A glutamate on one of the target's helices sits among acidic, basic and leucine side chains, and the starting antibody meets it with two tyrosines and a serine. The target is a type II secretion system chaperone protein, and the binder is an antibody Fv, made of paired heavy-chain and light-chain variable domains.

Target sequence: MTQIYDASPKELAAMAQRYLRDGILSRATYCYERLMYLGCLRRTGYLRLALVYTKQGKDNAAERVLNRYRAIYKY

Starting Fv: VH: QVQLQESGPGLVAPSQSLSITCTVSGFSLTDYSVNWVRQPPGKGLEWLGMIYSSGSTYYNSALKSRLSISKDNSKSQVFLKMNSLHTDDTARYYCARRDYGFMGYWGQGTTVTVSS VL: DIVLTQSPASLSASVGETVTITCRASGNVDNVVAWYQQKQGKSPQLLVYYASRLADGVPSRFSGSGSGTQYSLKINSLQPDDFGSYYCQHSYYLTSTFGGGTKLEIK

Here is the predicted structure of the unmutated complex.
């Protein structure tokens, strides 16, 4: 299995969704944040990152990601 | 122990403003966001808006022009104001703590009747 | 805004029966759906969150399911205490919406 720190954007996206499904929220967070930093986070990825923050009780972080999503997709 | 309690005017005339206070205990408003929800007699729940722990506010788009939510963290109070009341605004008004995106703790609600 | 369409609007059932209530979203809400129970004269109470997770103290005869735009609440072996109103809610964005509600009455 690819180490999380060496993963490509495609691998990070697959790992993020798997970690979120499995409830491993800290690793899901890392994958989505890495994708966002790389400019590779897609539309559903923003919503899922906000969800990951919400599941951790981090409402302020979720709000910031949703506002970025709304700015990009004119929501 | 987490508690929320709404306090409002009971009876208000049309065209006037409604002010309701939600007093919270057992948690800090700097840590948790709070929702406002109303329920007209015999009808369903309607989400009104939310104030985040940060102080940012978000509103039901149909009511946004008439609503204002604010808070005083030091007094453990959240405030709902609604302007230009109609008889259709007669409802039970609730505040509820946001827990992981949903409403885990609710106040008992306060009934507001808008009538001449 | 995402609209939740809840069905049926009312339902009569007997103690011991199994019932299912549905909630359809006008767009994908990615399982960010909750179910609330409201007994006559009381505040709503959270039953299910994230589509299928039971809130603390909720009996296992309650279950939630669904994905995408279609969600369900199932109540097995109805008890007298289960009669009341049920609401679905989404919380996927910065705002929220409730379904229209389902009134569950004793037959």
């Amino acid at each position: 299995m690819t180490q999380i720190y060496d993963a490509s954007p495609k691998e990070l996206a697959a790992m993020a969704q798997r970690y979120l499904r499995d409830g491993i929220l800290s690793r899901a967070t890392y994958c989505y944040e890495r994708l966002m930093y790389l400019g590779c986070l897609r539309r559903t990825g923003y919503l899922r990152l906000a969800l990951v923050y919400t599941k951790q009780g981090k409402d302020n972080a979720a709000e910031r990601v949703l506002n970025r999503y709304r700015a990009i997709y004119k929501y | 122990q987490v508690q929320l309690q709404e306090s409002g005017p009971g009876l208000v005339a049309p065209s006037q403003s409604l002010s309701i206070t939600c007093t919270v205990s057992g948690f800090s408003l700097t840590d948790y966001s709070v929702n406002w929800v109303r329920q007209p007699p015999g009808k369903g729940l309607e989400w009104l808006g939310m104030i985040y722990s940060s102080g940012s506010t978000y509103y039901n788009s149909a009511l946004k022009s008439r609503l204002s939510i604010s808070k005083d963290n030091s007094k453990s109070q959240v405030f709902l104001k609604m302007n230009s009341l109609h008889t259709d605004d007669t409802a039970r008004y609730y505040c509820a703590r946001r827990d992981y995106g949903f409403m885990g703790y609710w106040g008992q609600g306060t009934t507001v009747t808008v009538s001449s | 805004d995402i609209v939740l369409t809840q069905s049926p609007a009312s339902l009569s059932a007997s103690v011991g029966e199994t019932v299912t209530i549905t909630c359809r979203a006008s767009g994908n809400v990615d399982n960010v759906v909750a179910w609330y129970q409201q007994k006559q004269g009381k505040s709503p109470q959270l039953l299910v969150y994230y589509a299928s997770r039971l809130a603390d103290g909720v009996p296992s005869r309650f279950s939630g399911s669904g994905s995408g735009t279609q969600y369900s609440l199932k109540i097995n072996s109805l008890q007298p205490d289960d009669f009341g109103s049920y609401y679905c809610q989404h919380s996927y964005y910065l705002t929220s919406t409730f379904g229209g509600g389902t009134k569950l009455e004793i037959k």

That glutamate is Glu63. Numbering runs sequentially along each chain shown, not by an antibody convention. Nothing here is measured: structures and outcomes alike are computed predictions. Each variant is built on, and compared with, the best design so far, called the template.

## Heavy-chain 98 and light-chain 50

Is heavy-chain Arg98His/light-chain Tyr50Asn predicted to improve on the template? No, it is a large step backward. In the template, Arg98 forms a salt bridge with target Asp59, and Tyr50 rests against target Lys55. The variant cannot be placed reliably on the target, so its contacts are unknown, and either replacement could be responsible.

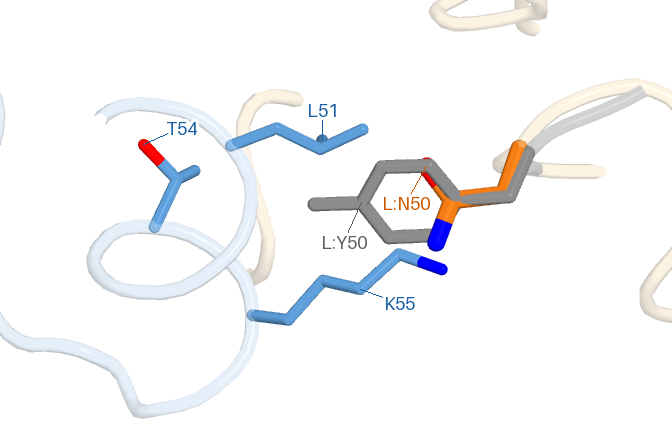
Light-chain Tyr50Asn laid onto the template's pose, with the old side chain in gray, the new one in orange, and target Leu51, Thr54 and Lys55 in blue. Here and below, any dashes link polar atoms that lie close in one sampled model; the description keeps to bonds found in a majority of the models.

## Heavy-chain 53 and 100

Does heavy-chain Ser53Thr/Tyr100Arg strengthen, weaken or preserve binding? It strengthens it, by this prediction. Ser53 only grazes target Asn60, whereas threonine hydrogen-bonds to it, perhaps because branching steadies the hydroxyl. Tyr100 lies against target Lys55, Gln56 and Gly57, and arginine keeps just the Lys55 contact. Neither replacement can be credited alone, and both enter the template.

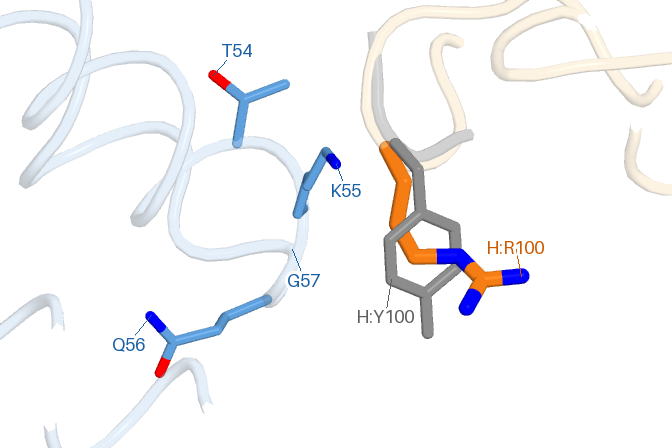
Heavy-chain Tyr100Arg beside target Lys55, Gln56 and Gly57.

## Heavy-chain 52 and 54

Is heavy-chain Tyr52Arg/Ser54Asn worth pursuing? No, it is predicted to bind far worse. Tyr52 sits against target Asp59 and Glu63, and Ser54 hydrogen-bonds to that same glutamate. Arginine might seem a natural partner for these acids, but no dependable pose emerges to show what either new residue does.

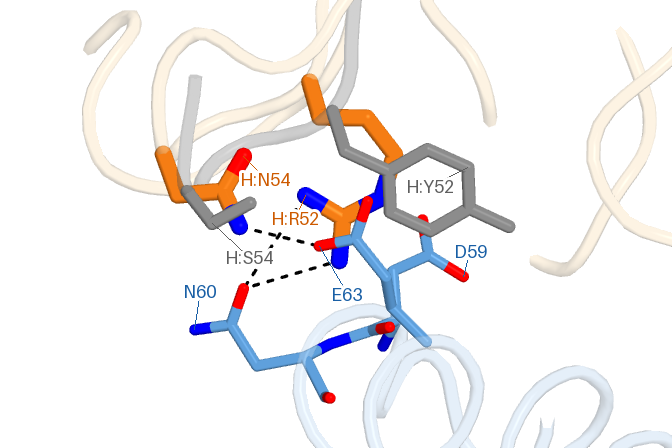
Heavy-chain Tyr52Arg/Ser54Asn with target Asp59, Asn60 and Glu63.

## Light-chain 30

Would light-chain Asp30Tyr make the binder better? Probably not; the prediction is much worse. Aspartate forms a salt bridge with target Arg48, while tyrosine merely brushes target Leu47 and Leu51. Light-chain Tyr92 gains a hydrogen bond to the Leu47 backbone, apparently too little to offset the lost charge pair.

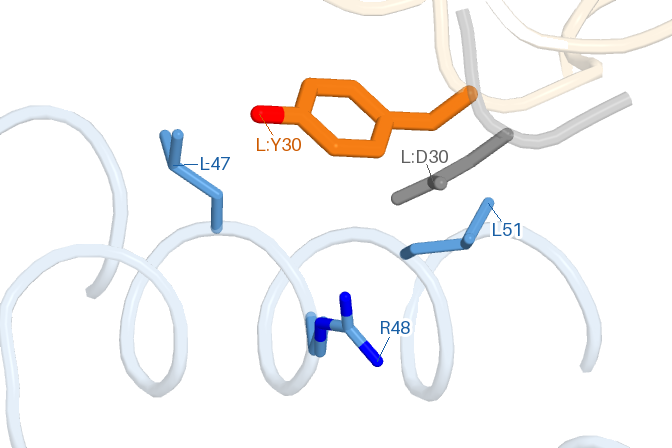
Light-chain Asp30Tyr near target Leu47, Arg48 and Leu51.

## Glutamine and serine in CDR-H2

Is heavy-chain Tyr52Gln/Thr53Ser predicted to bind more strongly? No, it appears to bind far more weakly. The replacements remove the ring lying against target Asp59 and Glu63 and trim the residue that hydrogen-bonds to target Asn60. The resulting placement is too uncertain to explain the loss.

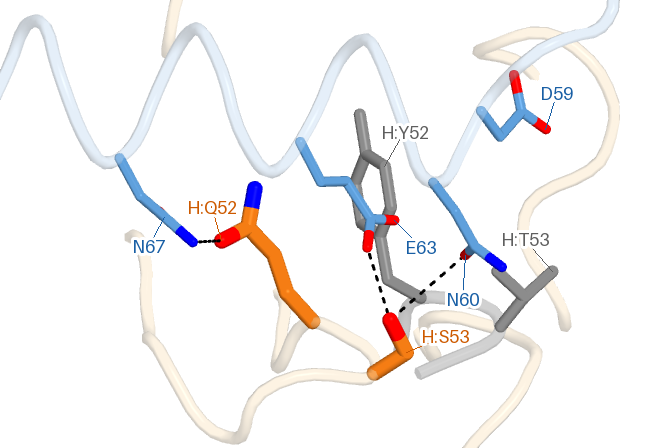
Heavy-chain Tyr52Gln/Thr53Ser with target Asp59, Asn60, Glu63 and Asn67.

## Threonine and serine in CDR-H2

True or false: heavy-chain Tyr52Thr/Thr53Ser would cost some binding? False; predicted binding is about the same. Thr52 only skims target Asn60 and Glu63, while Ser53 keeps the hydrogen bond to Asn60. Neighbors may compensate for the missing ring: heavy-chain Arg98 settles against target Asp59, light-chain Tyr93 reaches target Leu66, and light-chain Leu94 trades target Arg70 for Glu63.

The template stays. Since the previous variant also carries Ser53, its decline points to Gln52.

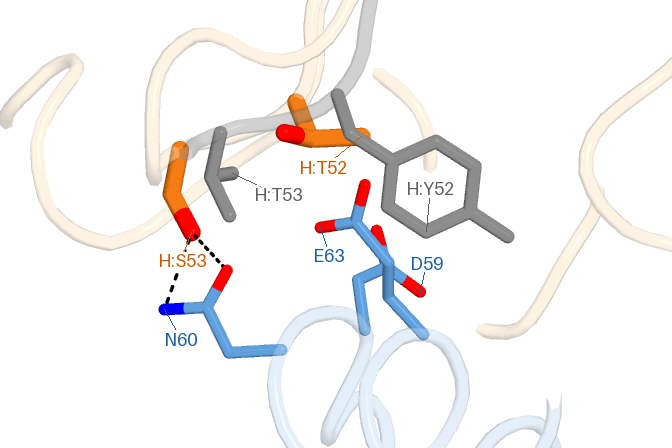
Heavy-chain Tyr52Thr/Thr53Ser beside target Asp59, Asn60 and Glu63.

## Heavy-chain 54 and light-chain 31

Is heavy-chain Ser54Asp/light-chain Asn31Gly expected to be an improvement? No, it is a major setback, with no trustworthy pose. Ser54 hydrogen-bonds to target Glu63, so an aspartate there could bring like charges together. Asn31 has no consistent target contact, but glycine might loosen its loop, and the two effects cannot be separated.

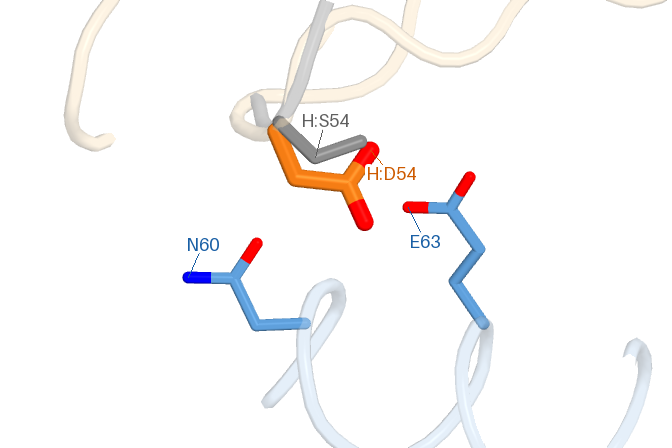
Heavy-chain Ser54Asp laid onto the template's pose, near target Asn60 and Glu63.

## Light-chain 50

What is the best estimate for light-chain Tyr50Glu: stronger, weaker or unchanged binding? Weaker, as computed. The tyrosine leans on target Lys55, and glutamate forms a salt bridge with it instead. Charged groups pay to shed water, so the new pair may be worth less than a ring lying against the lysine.

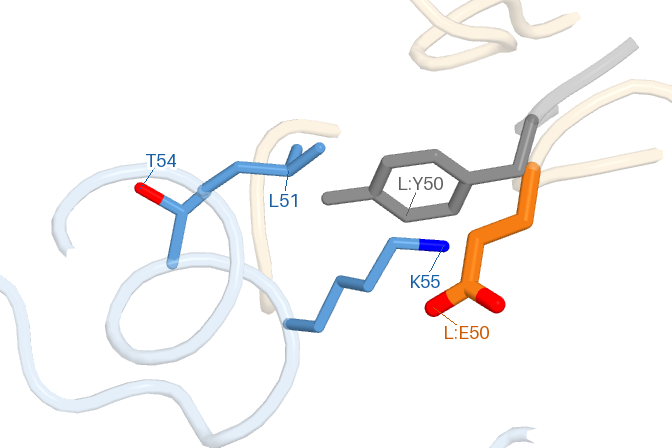
Light-chain Tyr50Glu with target Leu51, Thr54 and Lys55.

## Tryptophan and glycine in CDR-H2

Is heavy-chain Tyr52Trp/Thr53Gly worth following up? No, its modelled binding is worse. Tryptophan keeps the contacts with target Asp59 and Glu63 and adds Leu66, but glycine gives up the hydrogen bond to target Asn60 and hardly reaches Glu63. Heavy-chain Ser33 loses its bond to Asp59, and heavy-chain Tyr58 leaves Glu63 for target Arg70. The lost hydrogen bonds plausibly outweigh the extra packing.

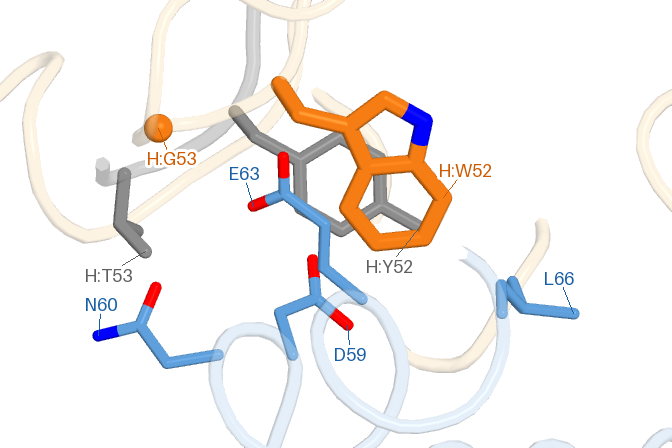
Heavy-chain Tyr52Trp/Thr53Gly among target Asp59, Asn60, Glu63 and Leu66.

## Heavy-chain 100

Would heavy-chain Arg100Asp help? Probably not; it looks far worse in the prediction. Arginine lies against target Lys55 despite their like charges, while the aspartate variant finds no convincing pose. Reach and packing surface may matter more here than an opposite charge.

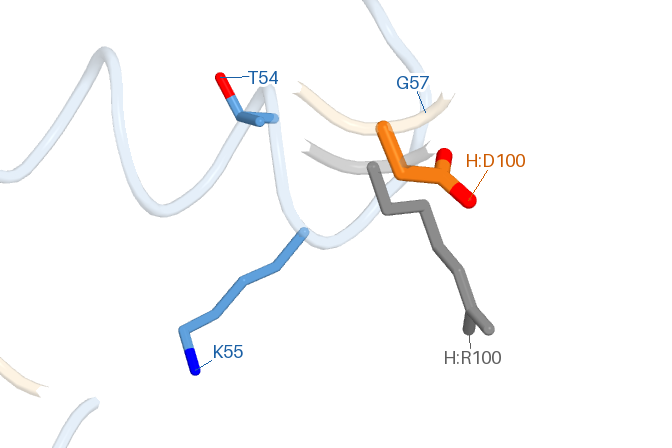
Heavy-chain Arg100Asp near target Thr54, Lys55 and Gly57.

## Heavy-chain 52

Is heavy-chain Tyr52Thr alone predicted to bind more strongly? No, it appears comparable, and the template stays. The ring's packing against target Asp59 and Glu63 gives way to glancing contact with Asn60 and Glu63. Heavy-chain Arg98 and light-chain Tyr93 and Leu94 adjust just as they do with Tyr52Thr/Thr53Ser, which ties those shifts to Thr52.

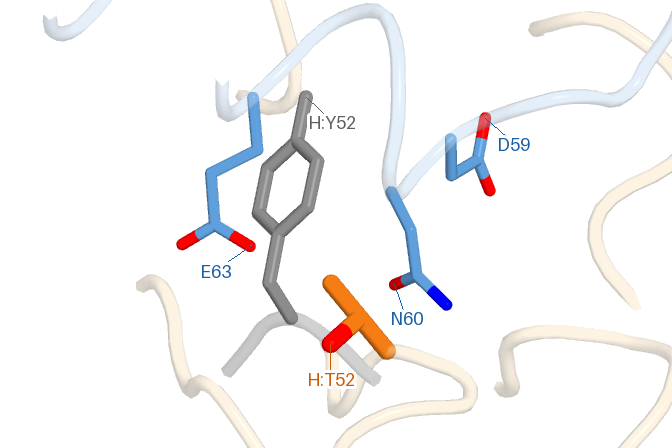
Heavy-chain Tyr52Thr with target Asp59, Asn60 and Glu63.

## Heavy-chain 52 and 100

True or false: heavy-chain Tyr52His/Arg100Gln would sacrifice binding? True, and the predicted loss is large. Both replacements shrink a packing residue, Tyr52 against target Asp59 and Glu63, and Arg100 against target Lys55. Without a reliable pose, the contacts cannot explain the result.

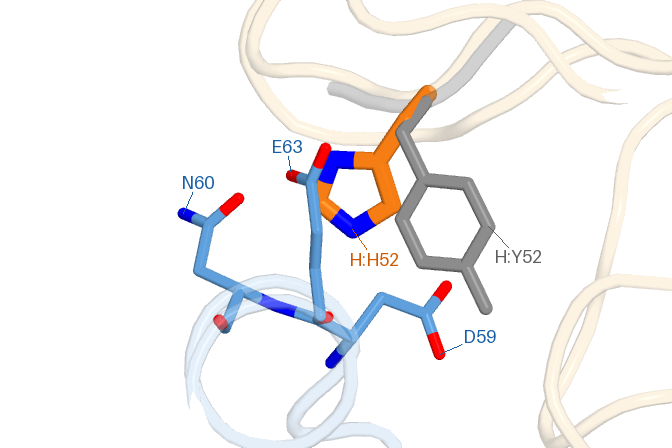
Heavy-chain Tyr52His beside target Asp59, Asn60 and Glu63.

## Heavy-chain 58

Is heavy-chain Tyr58Leu predicted to beat the template? No, it falls far behind. Tyrosine both presses against target Glu63 and hydrogen-bonds to it, whereas leucine makes only faint contact with target Arg70. Heavy-chain Tyr52 also slips off target Asp59. The missing ring, the missing hydroxyl or both could be responsible.

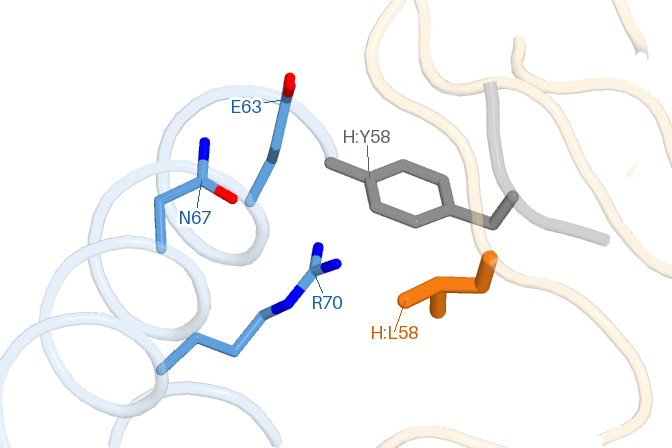
Heavy-chain Tyr58Leu near target Glu63, Asn67 and Arg70.

## Heavy-chain 54

Does heavy-chain Ser54Leu strengthen binding, weaken it or leave it alone? It strengthens predicted binding, and Leu54 joins the template. Serine hydrogen-bonds to target Glu63; leucine nestles against target Asn60, Glu63 and Arg64 and bonds to Glu63 through its backbone. Heavy-chain Thr53 and Gly55 gain backbone bonds to that glutamate too.

Meanwhile, heavy-chain Tyr52 exchanges target Asp59 for Leu66, and heavy-chain Tyr58 lets go of Glu63. A likely reading is that leucine's packing helps seat the loop where its backbone can cradle the acid.

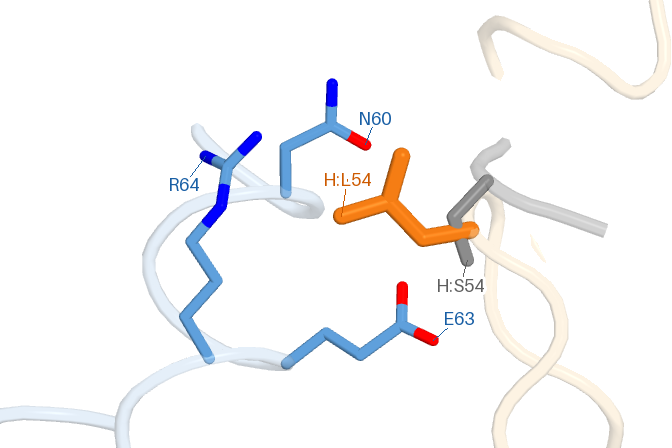
Heavy-chain Ser54Leu with target Asn60, Glu63 and Arg64.

## Heavy-chain 33 and 58

Is heavy-chain Ser33Pro/Tyr58Phe worth pursuing? Yes, it is predicted to bind better, and both replacements carry forward. Proline rests against target Asp59 where serine offers a hydrogen bond. Tyr58, in the current template, bonds to target Asn67 and the Leu66 backbone and leans on Arg70; phenylalanine simply packs against Leu66 and Arg70.

Heavy-chain Arg98 loses its salt bridge to Asp59, and light-chain Tyr92 its hydrogen bond to target Arg48. Snugger nonpolar contact may outweigh these losses, though each replacement's share is unknown.

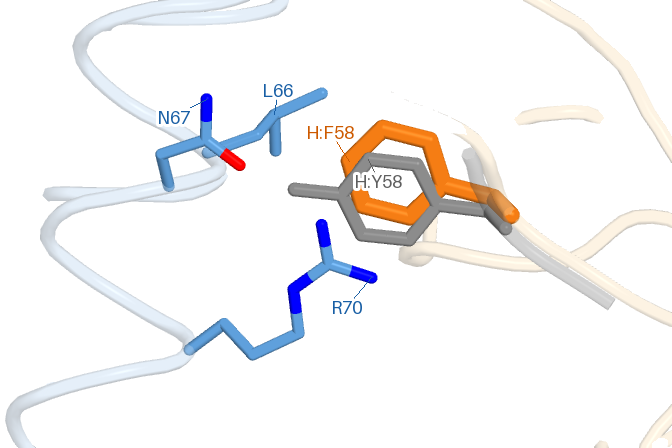
Heavy-chain Tyr58Phe beside target Leu66, Asn67 and Arg70.

## Heavy-chain 33

Would heavy-chain Pro33Tyr improve the binder? Probably not; the computed result is much worse. Both residues lie against target Asp59, so the contacts do not explain the drop. The position may prefer a compact residue, such as serine or proline.

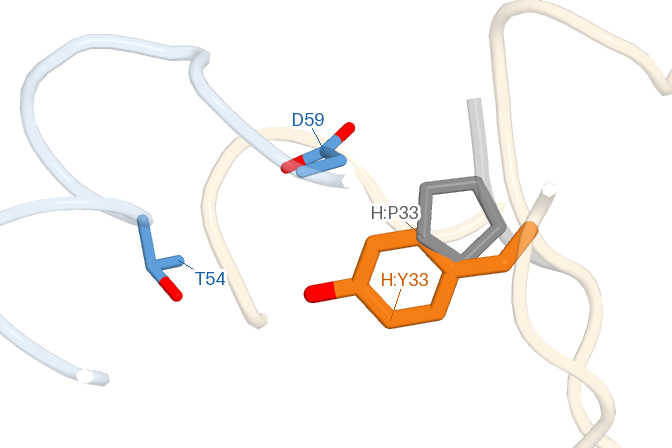
Heavy-chain Pro33Tyr near target Thr54 and Asp59.

## Heavy-chain 31 and light-chain 94

Is heavy-chain Asp31Asn/light-chain Leu94Tyr predicted to bind more tightly? No, it appears about equal, and neither replacement is kept. Both residues at position 31 just graze target Asp59. Tyr94 covers target Leu66, Tyr69 and Tyr75 as leucine does, so its extra bulk seems to add little.

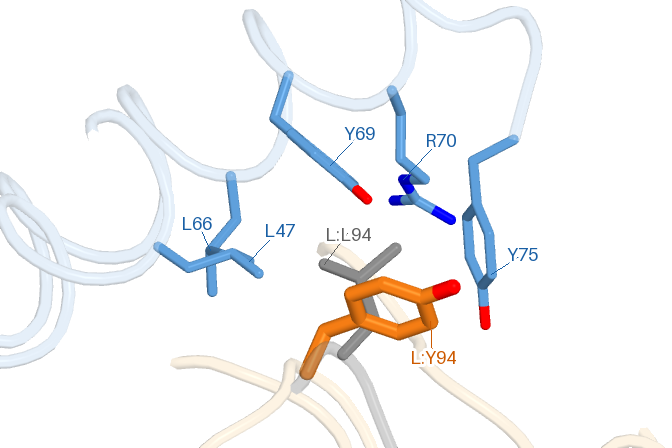
Light-chain Leu94Tyr with target Leu66, Tyr69 and Tyr75.

## What this target wants

The best design overall carries heavy-chain Ser33Pro/Ser53Thr/Ser54Leu/Tyr58Phe/Tyr100Arg with the original light chain. It is predicted to be far better than the start, and its interface is modelled with confidence.

Final Fv: VH: QVQLQESGPGLVAPSQSLSITCTVSGFSLTDYPVNWVRQPPGKGLEWLGMIYTLGSTFYNSALKSRLSISKDNSKSQVFLKMNSLHTDDTARYYCARRDRGFMGYWGQGTTVTVSS VL: DIVLTQSPASLSASVGETVTITCRASGNVDNVVAWYQQKQGKSPQLLVYYASRLADGVPSRFSGSGSGTQYSLKINSLQPDDFGSYYCQHSYYLTSTFGGGTKLEIK

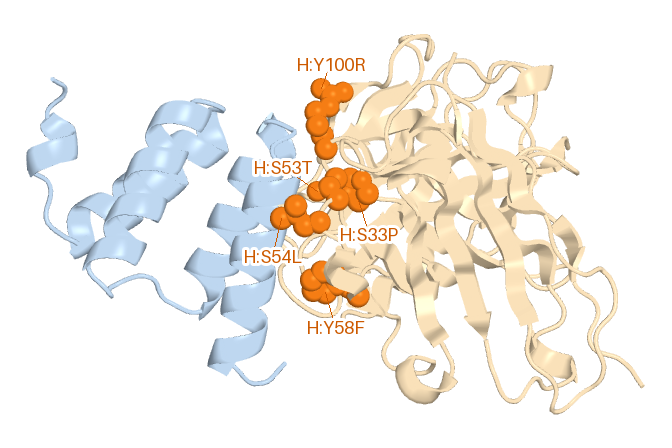
The whole final complex, with the target in pale blue, the binder in pale orange and side chains that differ from the start as orange spheres.

The predictions favor a CDR-H2 loop that surrounds target Glu63 with backbone hydrogen bonds from heavy-chain residues 53 to 56. Its supporting side chains are a small hydroxyl at 53 for target Asn60, leucine at 54 against the helix, serine at 56 for target Glu63 and Asn67, and an aromatic ring at 58 over target Leu66 and Arg70. Heavy-chain 52 accepts tyrosine or threonine, at least before Leu54 arrives; the other residues tried there fare worse, though always alongside a second replacement.

Around that core, the predictions favor a compact heavy-chain 33 against target Asp59, and long or aromatic side chains against target Lys55, supplied by heavy-chain Arg100 and light-chain Tyr50. An acid at light-chain 30 pairs with target Arg48. Nonpolar and aromatic light-chain residues cover the target's leucines: Val32 on Leu51, Tyr92 and Tyr93 on Leu47, and Leu94 on Leu66 and the nearby tyrosines.

They disfavor putting tyrosine at light-chain 30 or heavy-chain 33, and swapping the heavy-chain 58 ring for leucine. They also caution against matching charges by eye: both acids tried in place of a residue packed against target Lys55 weaken predicted binding, even the one that forms a salt bridge.